User: My target is a MmcQ/YjbR family DNA-binding protein from Actinomycetota, and my binder is an antibody Fv.

Target: MATMTDLDELALALPHATKERDGEGRPAYKVHGKLFCLHRSRRPDAVDPATGERLDDVLMFRVADLDVKELLLSDDRGIYFTTPHFNGYPAVLVRIPELAHLDRGELHDLVAEAWLTRAQKRVAKAWLAENAEG

Starting design: VH: QVQLVQSGAEVKKPGASVKVSCKASGYTFTFYYVHWVRQAPGQGLEWMGRIYPNNGLIKYAPRLQDRVTMTRDTSTSTVYMELSSLRSEDTAVYYCARQANGTMDYWGQGTTVTVSS VL: DVVMTQSPLSLPVTLGQPASISCKSSQSVVESNGEAYLNWFQQRPGQSPRRLIYEVDERDSGVPDRFSGSGSGTDFTLKISRVEAEDVGVYYCMQNLEFPDTFGQGTRLEIK

Folding the sequences together gives this model.
Amino acid sequence: MATMTDLDELALALPHATKERDGEGRPAYKVHGKLFCLHRSRRPDAVDPATGERLDDVLMFRVADLDVKELLLSDDRGIYFTTPHFNGYPAVLVRIPELAHLDRGELHDLVAEAWLTRAQKRVAKAWLAENAEG
Amino acid sequence: QVQLVQSGAEVKKPGASVKVSCKASGYTFTFYYVHWVRQAPGQGLEWMGRIYPNNGLIKYAPRLQDRVTMTRDTSTSTVYMELSSLRSEDTAVYYCARQANGTMDYWGQGTTVTVSS
Amino acid sequence: DVVMTQSPLSLPVTLGQPASISCKSSQSVVESNGEAYLNWFQQRPGQSPRRLIYEVDERDSGVPDRFSGSGSGTDFTLKISRVEAEDVGVYYCMQNLEFPDTFGQGTRLEIK
């Protein structure tokens, strides 16, 4: 269903969104210099429970608040997760293979909501006025 | 509201042990790391370690790992730090702190431990 | 261990004037993908530490906007645009990228 190519297209279609890549090609998406979505490096909080190895396929998406985070984490498809590092932080994690369980519209909403957390109020308001009527 | 309430001041002799408690309230206790940080008189902050109350997994600061033990009791929402083989250099204020947004956001009031002969 | 070095260690400031505190790390505490592991704490006299800033420049809830953080890689700065009497205390930077977490030695801010 959705792919990393879809993520890239949807993120870069948002006003003032930019992309950077790290030395291993992991994308990070920013608006006004602030991250809203990224492919995480191998961090000790995100490990495969069967092997103990650090995951290298983890995406982070900012969310509006902790209520939205709780709602997404309660999704019974098991797509969204968190770690102790992110508990109390308004963000959710998705493993890249799990993108296939999202359609493009769901991914768009996830990415746009992440972008809205960082976009300047004026820019966000203009975007919402054009896209909420959609 | 988030609170971390620590046990009272302790006076110990060299070679003894001390166990400091930290009772959490106002949040889901098992969801967040709890750290221990100490501060010797007139000095800076020293990270001692952290515990994840959900499963009891711990990371200790390497300098203290031989002498520090951290535990938790999920039924009372309490974490404990025990420091053994006390020395005068262990005289300090000991803080517990919850981790949110990547680091320690709420801190306990501190527990003064005095080690004197 | 990642060594965090603050300067100055003592900072006398006139009320209403700006203050700036430097923190340097012995290795990068911001990953190339932008994940940032540099934080600032304030400890007022006789009180527990309080988080001011996480992720280099994110003010914690309830922290006045006269506090700001900046920097990248190994060089970081905490600024107070107009020092108030309540700002007296010791300021610590701290990194949590590499185990173990480490603090700077502290900067004591005092009113002249």
């Amino acid at each position: 269903m959705a792919t990393m190519t879809d993520l890239d297209e949807l993120a870069l279609a948002l006003p003032h969104a930019t992309k950077e890549r790290d030395g291993e090609g992991r994308p990070a998406y920013k608006v006004h210099g602030k991250l809203f979505c990224l492919h995480r490096s191998r961090r000790p909080d995100a490990v495969d429970p069967a092997t103990g190895e650090r995951l290298d396929d983890v995406l982070m998406f900012r969310v509006a608040d902790l209520d939205v985070k709780e709602l997404l984490l309660s999704d019974d498809r098991g797509i969204y997760f968190t770690t102790p590092h992110f508990n109390g932080y308004p963000a959710v994690l998705v493993r890249i293979p799990e993108l296939a369980h999202l359609d493009r519209g769901e991914l768009h909403d996830l990415v746009a909501e992440a972008w809205l957390t960082r976009a300047q109020k004026r820019v966000a308001k203009a975007w919402l006025a054009e896209n909420a009527e959609g | 509201q988030v609170q971390l309430v620590q046990s009272g001041a302790e006076v110990k002799k060299p070679g003894a042990s001390v166990k400091v408690s930290c009772k959490a309230s106002g949040y889901t206790f098992t969801f967040y790391y709890v750290h221990w940080v100490r501060q010797a008189p007139g000095q800076g902050l020293e990270w001692m370690g952290r515990i994840y109350p959900n499963n009891g997994l711990i990371k200790y600061a390497p300098r203290l790992q031989d002498r520090v033990t951290m535990t938790r009791d999920t039924s009372t929402s309490t974490v404990y730090m025990e420091l053994s083989s006390l020395r005068s250099e262990d005289t300090a204020v000991y803080y517990c702190a919850r981790q949110a947004n990547g680091t320690m956001d709420y801190w306990g009031q501190g527990t003064t431990v005095t080690v004197s002969s | 261990d990642v060594v965090m070095t603050q300067s100055p260690l003592s900072l006398p400031v006139t009320l209403g004037q700006p203050a700036s505190i430097s923190c340097k790390s012995s290795q990068s505490v911001v990953e190339s993908n932008g994940e940032a592991y540099l934080n600032w704490f304030q400890q007022r006299p006789g009180q527990s530490p309080r988080r001011l800033i996480y992720e280099v420049d994110e003010r914690d809830s309830g922290v006045p906007d006269r506090f700001s953080g900046s920097g990248s890689g190994t060089d970081f700065t905490l600024k107070i645009s107009r020092v108030e009497a309540e700002d007296v205390g010791v300021y610590y930077c701290m990194q949590n990228l590499e185990f173990p977490d480490t603090f700077g030695q502290g900067t004591r801010l005092e009113i002249k």

Where does the antibody sit?

Model: It covers two neighbouring patches. The heavy chain meets the target stretch from P84 to Y89, while the light chain sets acidic residues against target K34, R40, R43 and R118. All structures and binding changes here are computed, not measured. Numbering runs sequentially along each chain.

User: What does heavy G102S + light S32Y do?

Model: Heavy G102, in CDR-H3, grazes target H85, and light S32, in CDR-L1, rests against target D22. Predicted binding is essentially unchanged, so the starting design stays. The new serine only brushes target H85 and Y89, and the tyrosine still lies against D22, so neither seems to add much.

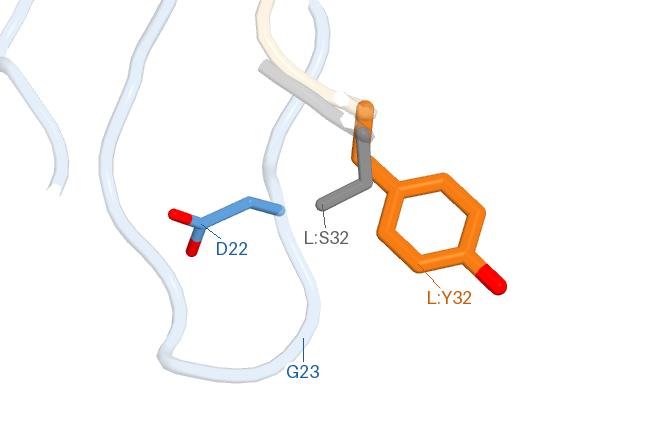
Light S32Y beside target D22 and G23, with the old side chain gray, the new one orange and target residues blue. The close-ups each come from a single predicted structure, whose polar contacts are dashed; a bond that most other predictions lack is treated as absent in the text.

User: And heavy N101K + light E31D + light Y37I?

Model: Heavy N101, in CDR-H3, hydrogen-bonds to the target G88 backbone and touches Y89. In CDR-L1, E31 bonds to target S41 and forms a salt bridge with R43, while light Y37 bonds to R43 and leans on it and H85. Predicted binding is greatly reduced. The mutant has no reliable pose, and the three effects cannot be separated.

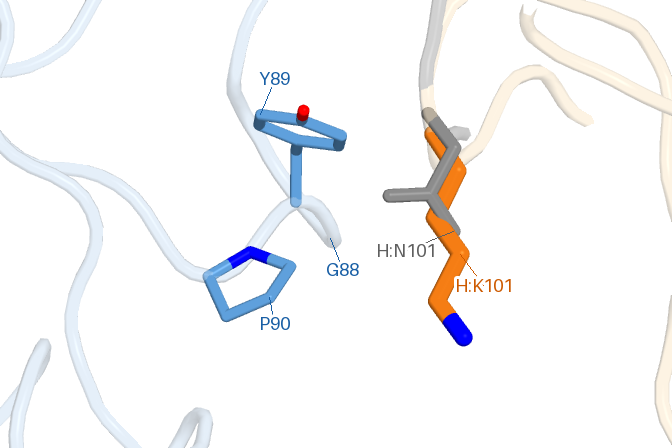
Heavy N101K with target G88, Y89 and P90.

User: What about heavy G102Y?

Model: This replaces the glycine that skims target H85. Predicted binding is improved, and the mutant becomes the best design so far. The tyrosine packs against target H85 and Y89, probably filling space that glycine leaves empty. Heavy N101 trades its bond to target G88 for a backbone bond to N87, and light E55 gains a salt bridge to target R118.

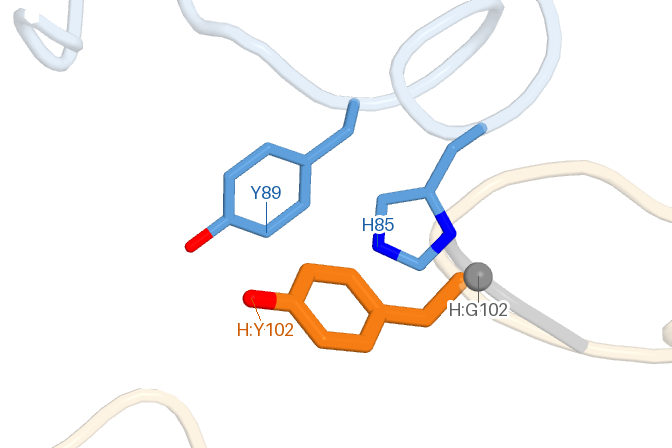
Heavy G102Y with target H85 and Y89.

User: How does heavy Y32F + heavy Y33I + light E55D fare?

Model: The two CDR-H1 tyrosines lie against target N87 and P84, respectively. Light E55, in CDR-L2, touches and hydrogen-bonds to target Y89 and pairs with R118. The combination sharply reduces predicted binding and leaves the pose uncertain. Lost aromatic packing or a shorter acid could each contribute.

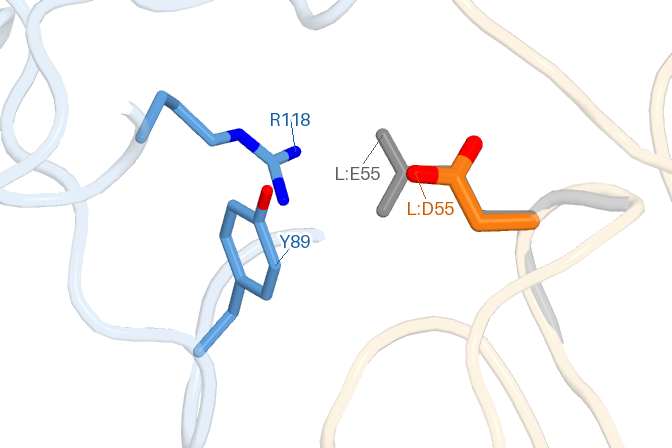
Light E55D with target Y89 and R118.

User: What happens with light E31D alone?

Model: The glutamate bonds to target S41 and pairs with R43. Predicted binding is reduced. Aspartate makes no lasting target contact, and several other contacts shift. It has the same charge but is one carbon shorter, which suggests that reach matters here.

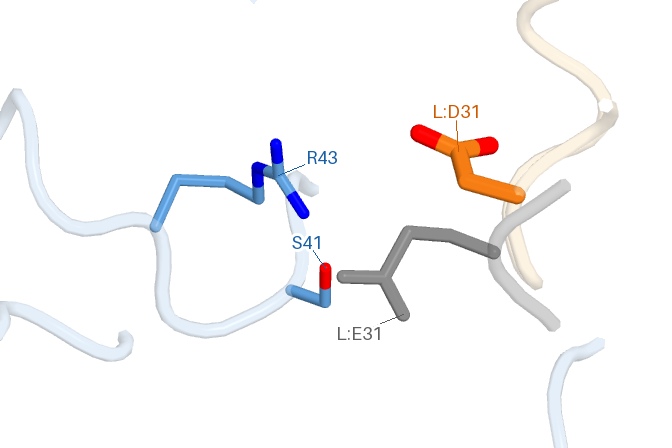
Light E31D with target S41 and R43.

User: And heavy Y32T + light E31T + light D57Q?

Model: Heavy Y32 touches target N87, light E31 holds target S41 and R43, and light D57, in CDR-L2, pairs with target K34. Here predicted binding is greatly reduced, and no dependable pose emerges. Removing two acids that face positive charges is a plausible cause, though the tyrosine may matter too.

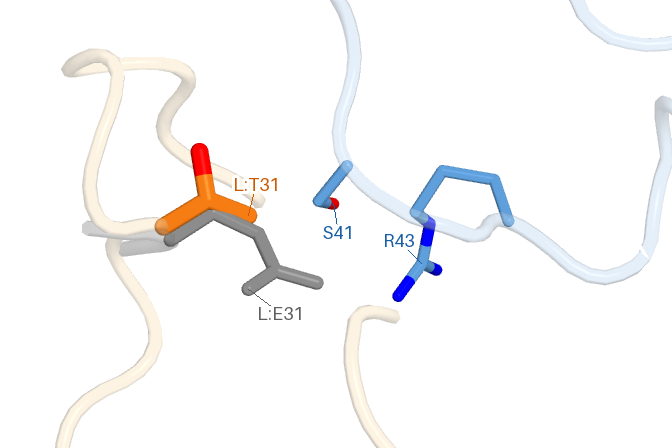
Light E31T, laid onto the earlier design's pose, with target S41 and R43.

User: What does heavy Y32E + light L97Y give?

Model: Heavy Y32 rests on target N87, and light L97, in CDR-L3, bonds through its backbone to target R43. Predicted binding is strongly reduced. Without a trustworthy pose, it is unclear whether the new charge, the lost ring or the added bulk is responsible.

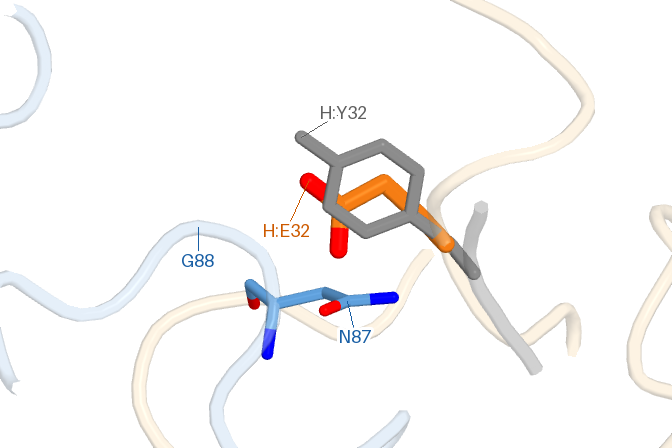
Heavy Y32E with target N87 and G88.

User: How about light E55Y?

Model: The glutamate engages target Y89 and R118. Replacing it greatly reduces predicted binding. The tyrosine makes only glancing contact with target L35, Y89 and R118, and light E58 loses its salt bridge to target K34. A bulky neutral ring apparently cannot stand in for a carboxylate in this charged cluster.

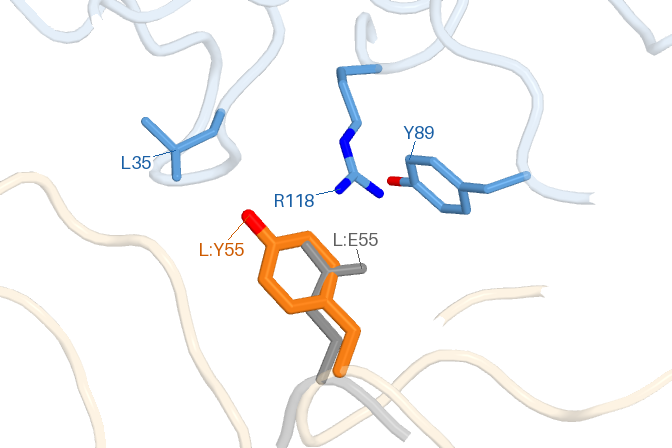
Light E55Y with target L35, Y89 and R118.

User: And heavy Y102N?

Model: The tyrosine sits against target H85 and Y89. With asparagine, predicted binding is reduced. The H85 contact survives, but the Y89 contact goes, as does the bridge from light E55 to target R118. The smaller, polar side chain probably cannot cover both rings.

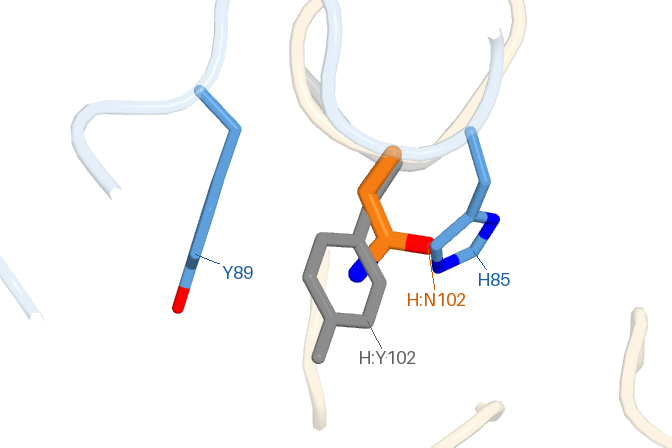
Heavy Y102N with target H85 and Y89.

User: What does light D57L do?

Model: The aspartate forms a salt bridge with target K34. This mutation reduces predicted binding. Leucine finds no stable partner, and two more bridges disappear, light E58 to target K34 and light E55 to target R118. The CDR-L2 acids seem to work as a group.

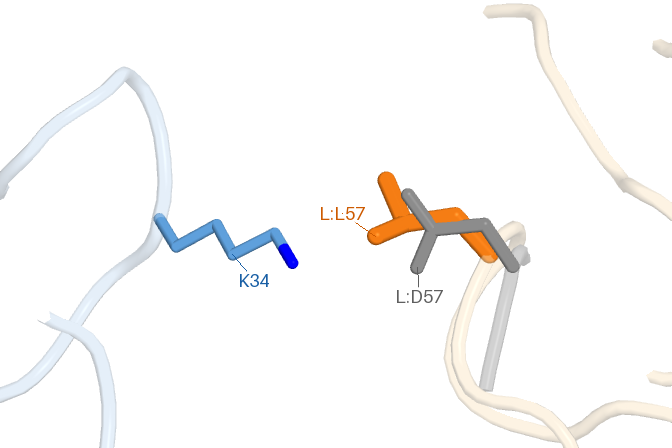
Light D57L with target K34.

User: What about heavy Q99K + light L97K?

Model: Heavy Q99, in CDR-H3, hardly reaches target H85, and light L97 has its backbone bond to target R43. Predicted binding is improved, so both mutations join the best design so far. Heavy K99 hydrogen-bonds to and packs against H85, while light K97 keeps the backbone bond. Light E35 gains a bond to target S41, although light E55 loses target R118. The new H85 contact may explain the gain, but neither lysine is tested alone.

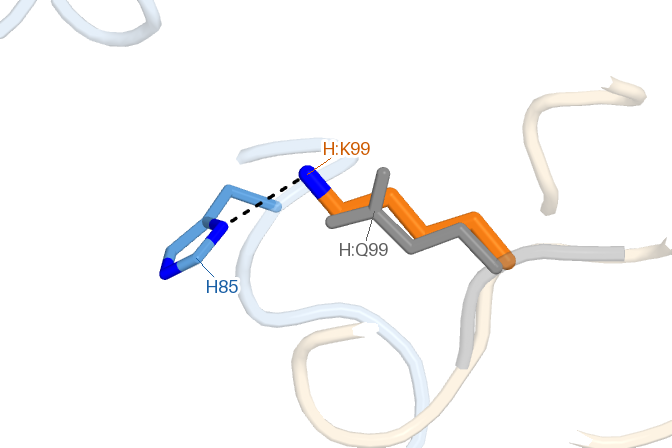
Heavy Q99K with target H85.

User: And heavy N101R?

Model: The asparagine lies against target G88 and Y89, with a backbone bond to N87. Predicted binding is sharply reduced. Arginine keeps those contacts, and only a bond from light E35 to target S41 is lost, so the contacts do not explain so large a drop. Bulk or positive charge may be costly here.

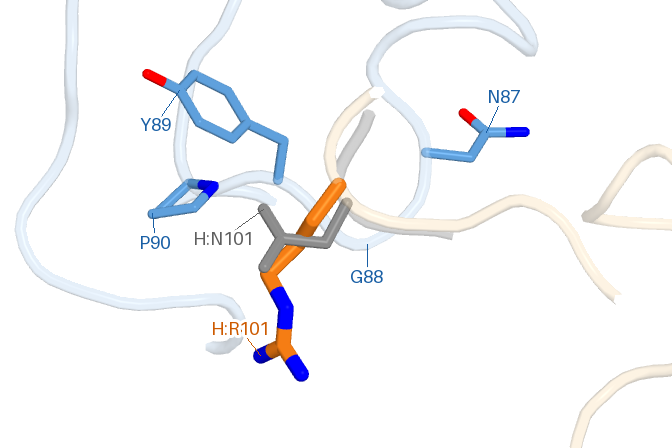
Heavy N101R with target N87, G88, Y89 and P90.

User: How does heavy Y32T + light Y37E do?

Model: Heavy Y32 touches target N87. Light Y37 hydrogen-bonds to target R40 and R43 and lies against R43 and H85. The pair greatly reduces predicted binding, with no reliable pose. An acid near arginines looks attractive, but it may not repay the loss of two aromatic rings.

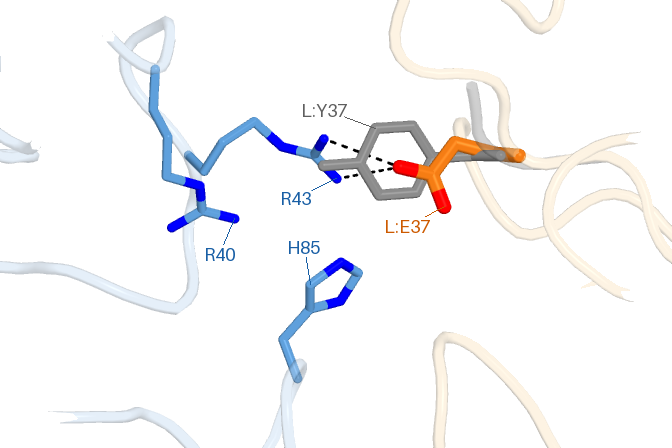
Light Y37E with target R40, R43 and H85.

User: What happens with heavy I58T + heavy N101G + light D60A?

Model: Heavy I58, in CDR-H2, and light D60, in CDR-L2, have no persistent target contact, while heavy N101 meets target N87, G88 and Y89. Predicted binding is improved, and all three mutations enter the best design so far. The glycine backbone bonds to the backbones of both target H85 and N87. Heavy A100 now touches target G88 and heavy Y102 reaches target F86, though heavy K99 packs less and light E35 loses its bonds to target S41. Glycine plausibly lets CDR-H3 settle closer. The other two positions still make no steady contact, but could contribute indirectly.

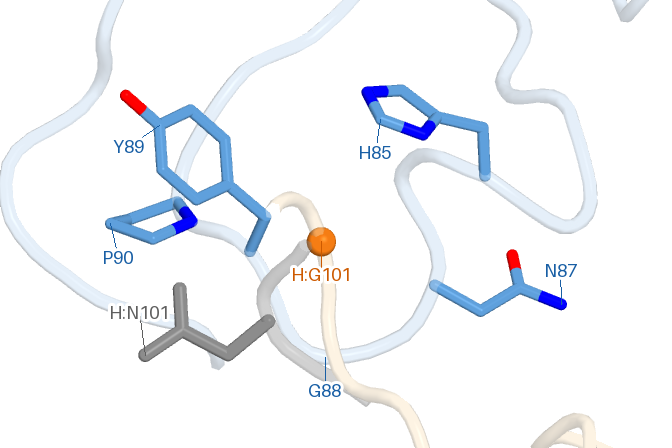
Heavy N101G with target H85, N87, G88, Y89 and P90.

User: And heavy Y102T + light N33M?

Model: Heavy Y102 covers target H85, F86 and Y89, and light N33, in CDR-L1, bonds to the target H39 backbone. For this mutant, predicted binding is greatly reduced. Threonine misses F86, and methionine swaps the H39 bond for contact with target E20, R21, D22 and A28. Heavy G101 also loses its bond to target H85, and light S32 its bond to target D22. Either mutation could be loosening the fit.

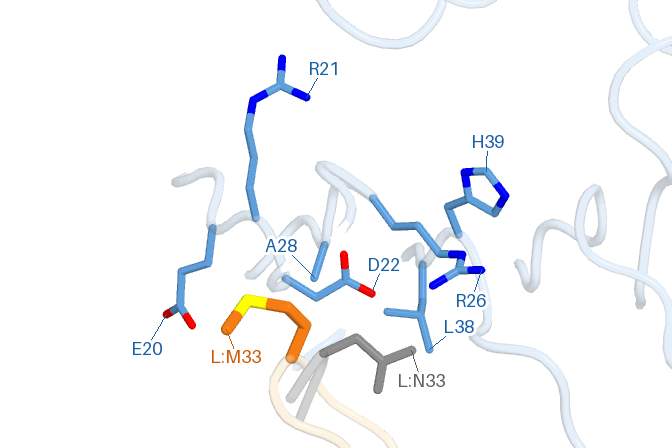
Light N33M with target E20, R21, D22, R26, A28, L38 and H39.

User: What about heavy G101S + heavy Y102G?

Model: The glycine bonds to the backbone of target H85 and N87, and the tyrosine contacts H85, F86 and Y89. Together these mutations strongly reduce predicted binding. Serine bonds to the target G88 backbone instead and touches Y89, while heavy G102 only skims target H85. Losing the ring probably matters, given the earlier single mutations there, and the serine's share is unknown.

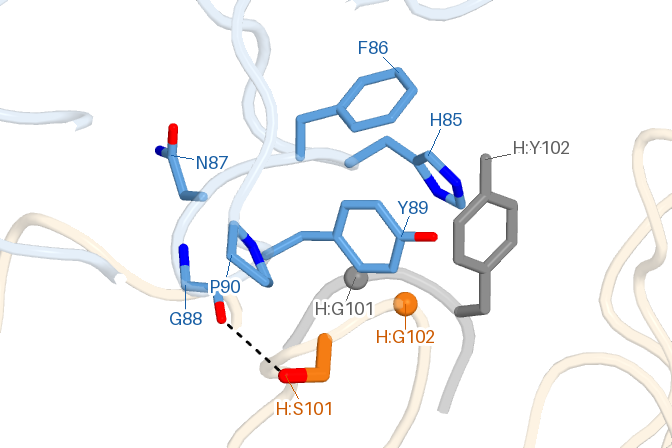
Heavy G101S + heavy Y102G with target H85 through P90.

User: And heavy K99E + heavy Y102L?

Model: The lysine hydrogen-bonds to target H85, and the tyrosine rests on H85, F86 and Y89. Predicted binding is about unchanged, so the best design so far stays. Glutamate also bonds to H85, and leucine touches all three rings and adds a backbone bond to H85. Those contacts may offset the loss of heavy G101's bond to that histidine and of packing against target G88.

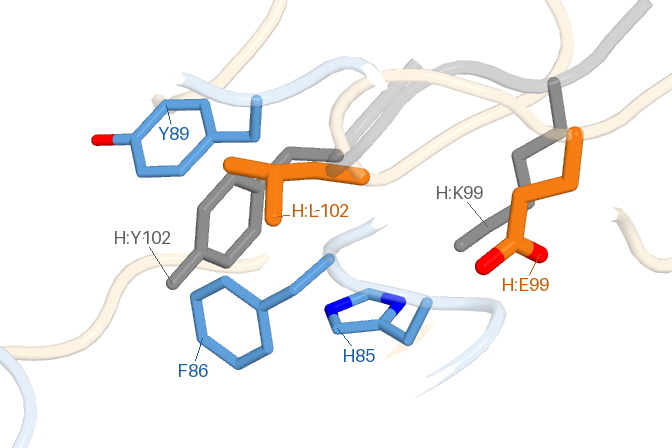
Heavy K99E + heavy Y102L with target H85, F86 and Y89.

User: Which design is best overall?

Model: It carries heavy I58T + Q99K + N101G + G102Y and light D60A + L97K. Its predicted binding is greatly improved over the start, and its interface is modelled with confidence.

Final design: VH: QVQLVQSGAEVKKPGASVKVSCKASGYTFTFYYVHWVRQAPGQGLEWMGRIYPNNGLTKYAPRLQDRVTMTRDTSTSTVYMELSSLRSEDTAVYYCARKAGYTMDYWGQGTTVTVSS VL: DVVMTQSPLSLPVTLGQPASISCKSSQSVVESNGEAYLNWFQQRPGQSPRRLIYEVDERASGVPDRFSGSGSGTDFTLKISRVEAEDVGVYYCMQNKEFPDTFGQGTRLEIK

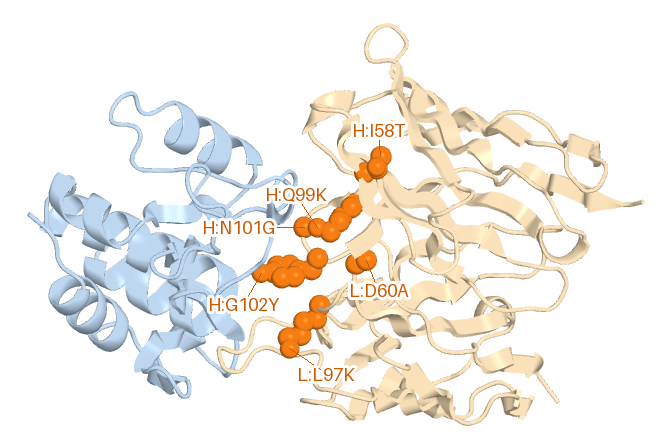
The whole final complex, with the target pale blue, the binder pale orange and side chains that differ from the start as orange spheres.

User: What does this target want from a binder?

Model: The predictions favor a CDR-H3 lying close along target H85 to Y89. Heavy 102 does best with a large side chain covering target H85, F86 and Y89: tyrosine, or leucine when paired with heavy E99. Glycine at heavy 101 and a hydrogen-bonding partner for target H85 at heavy 99, of either charge, also look favorable, though both rest on combined mutations.

On the light chain, they favor acids that reach the target's basic residues: E31 for R43, D57 for K34, and E55 beside Y89 and R118. Light E35 and E58 add salt bridges but are never mutated. Heavy Y32 and Y33 and light N33 and Y37 seem worth keeping, although none is changed alone.

The predictions argue against arginine at heavy 101, small side chains at heavy 102, a shorter acid at light 31, and trading the acids at light 55 or 57 for aromatic or hydrophobic residues.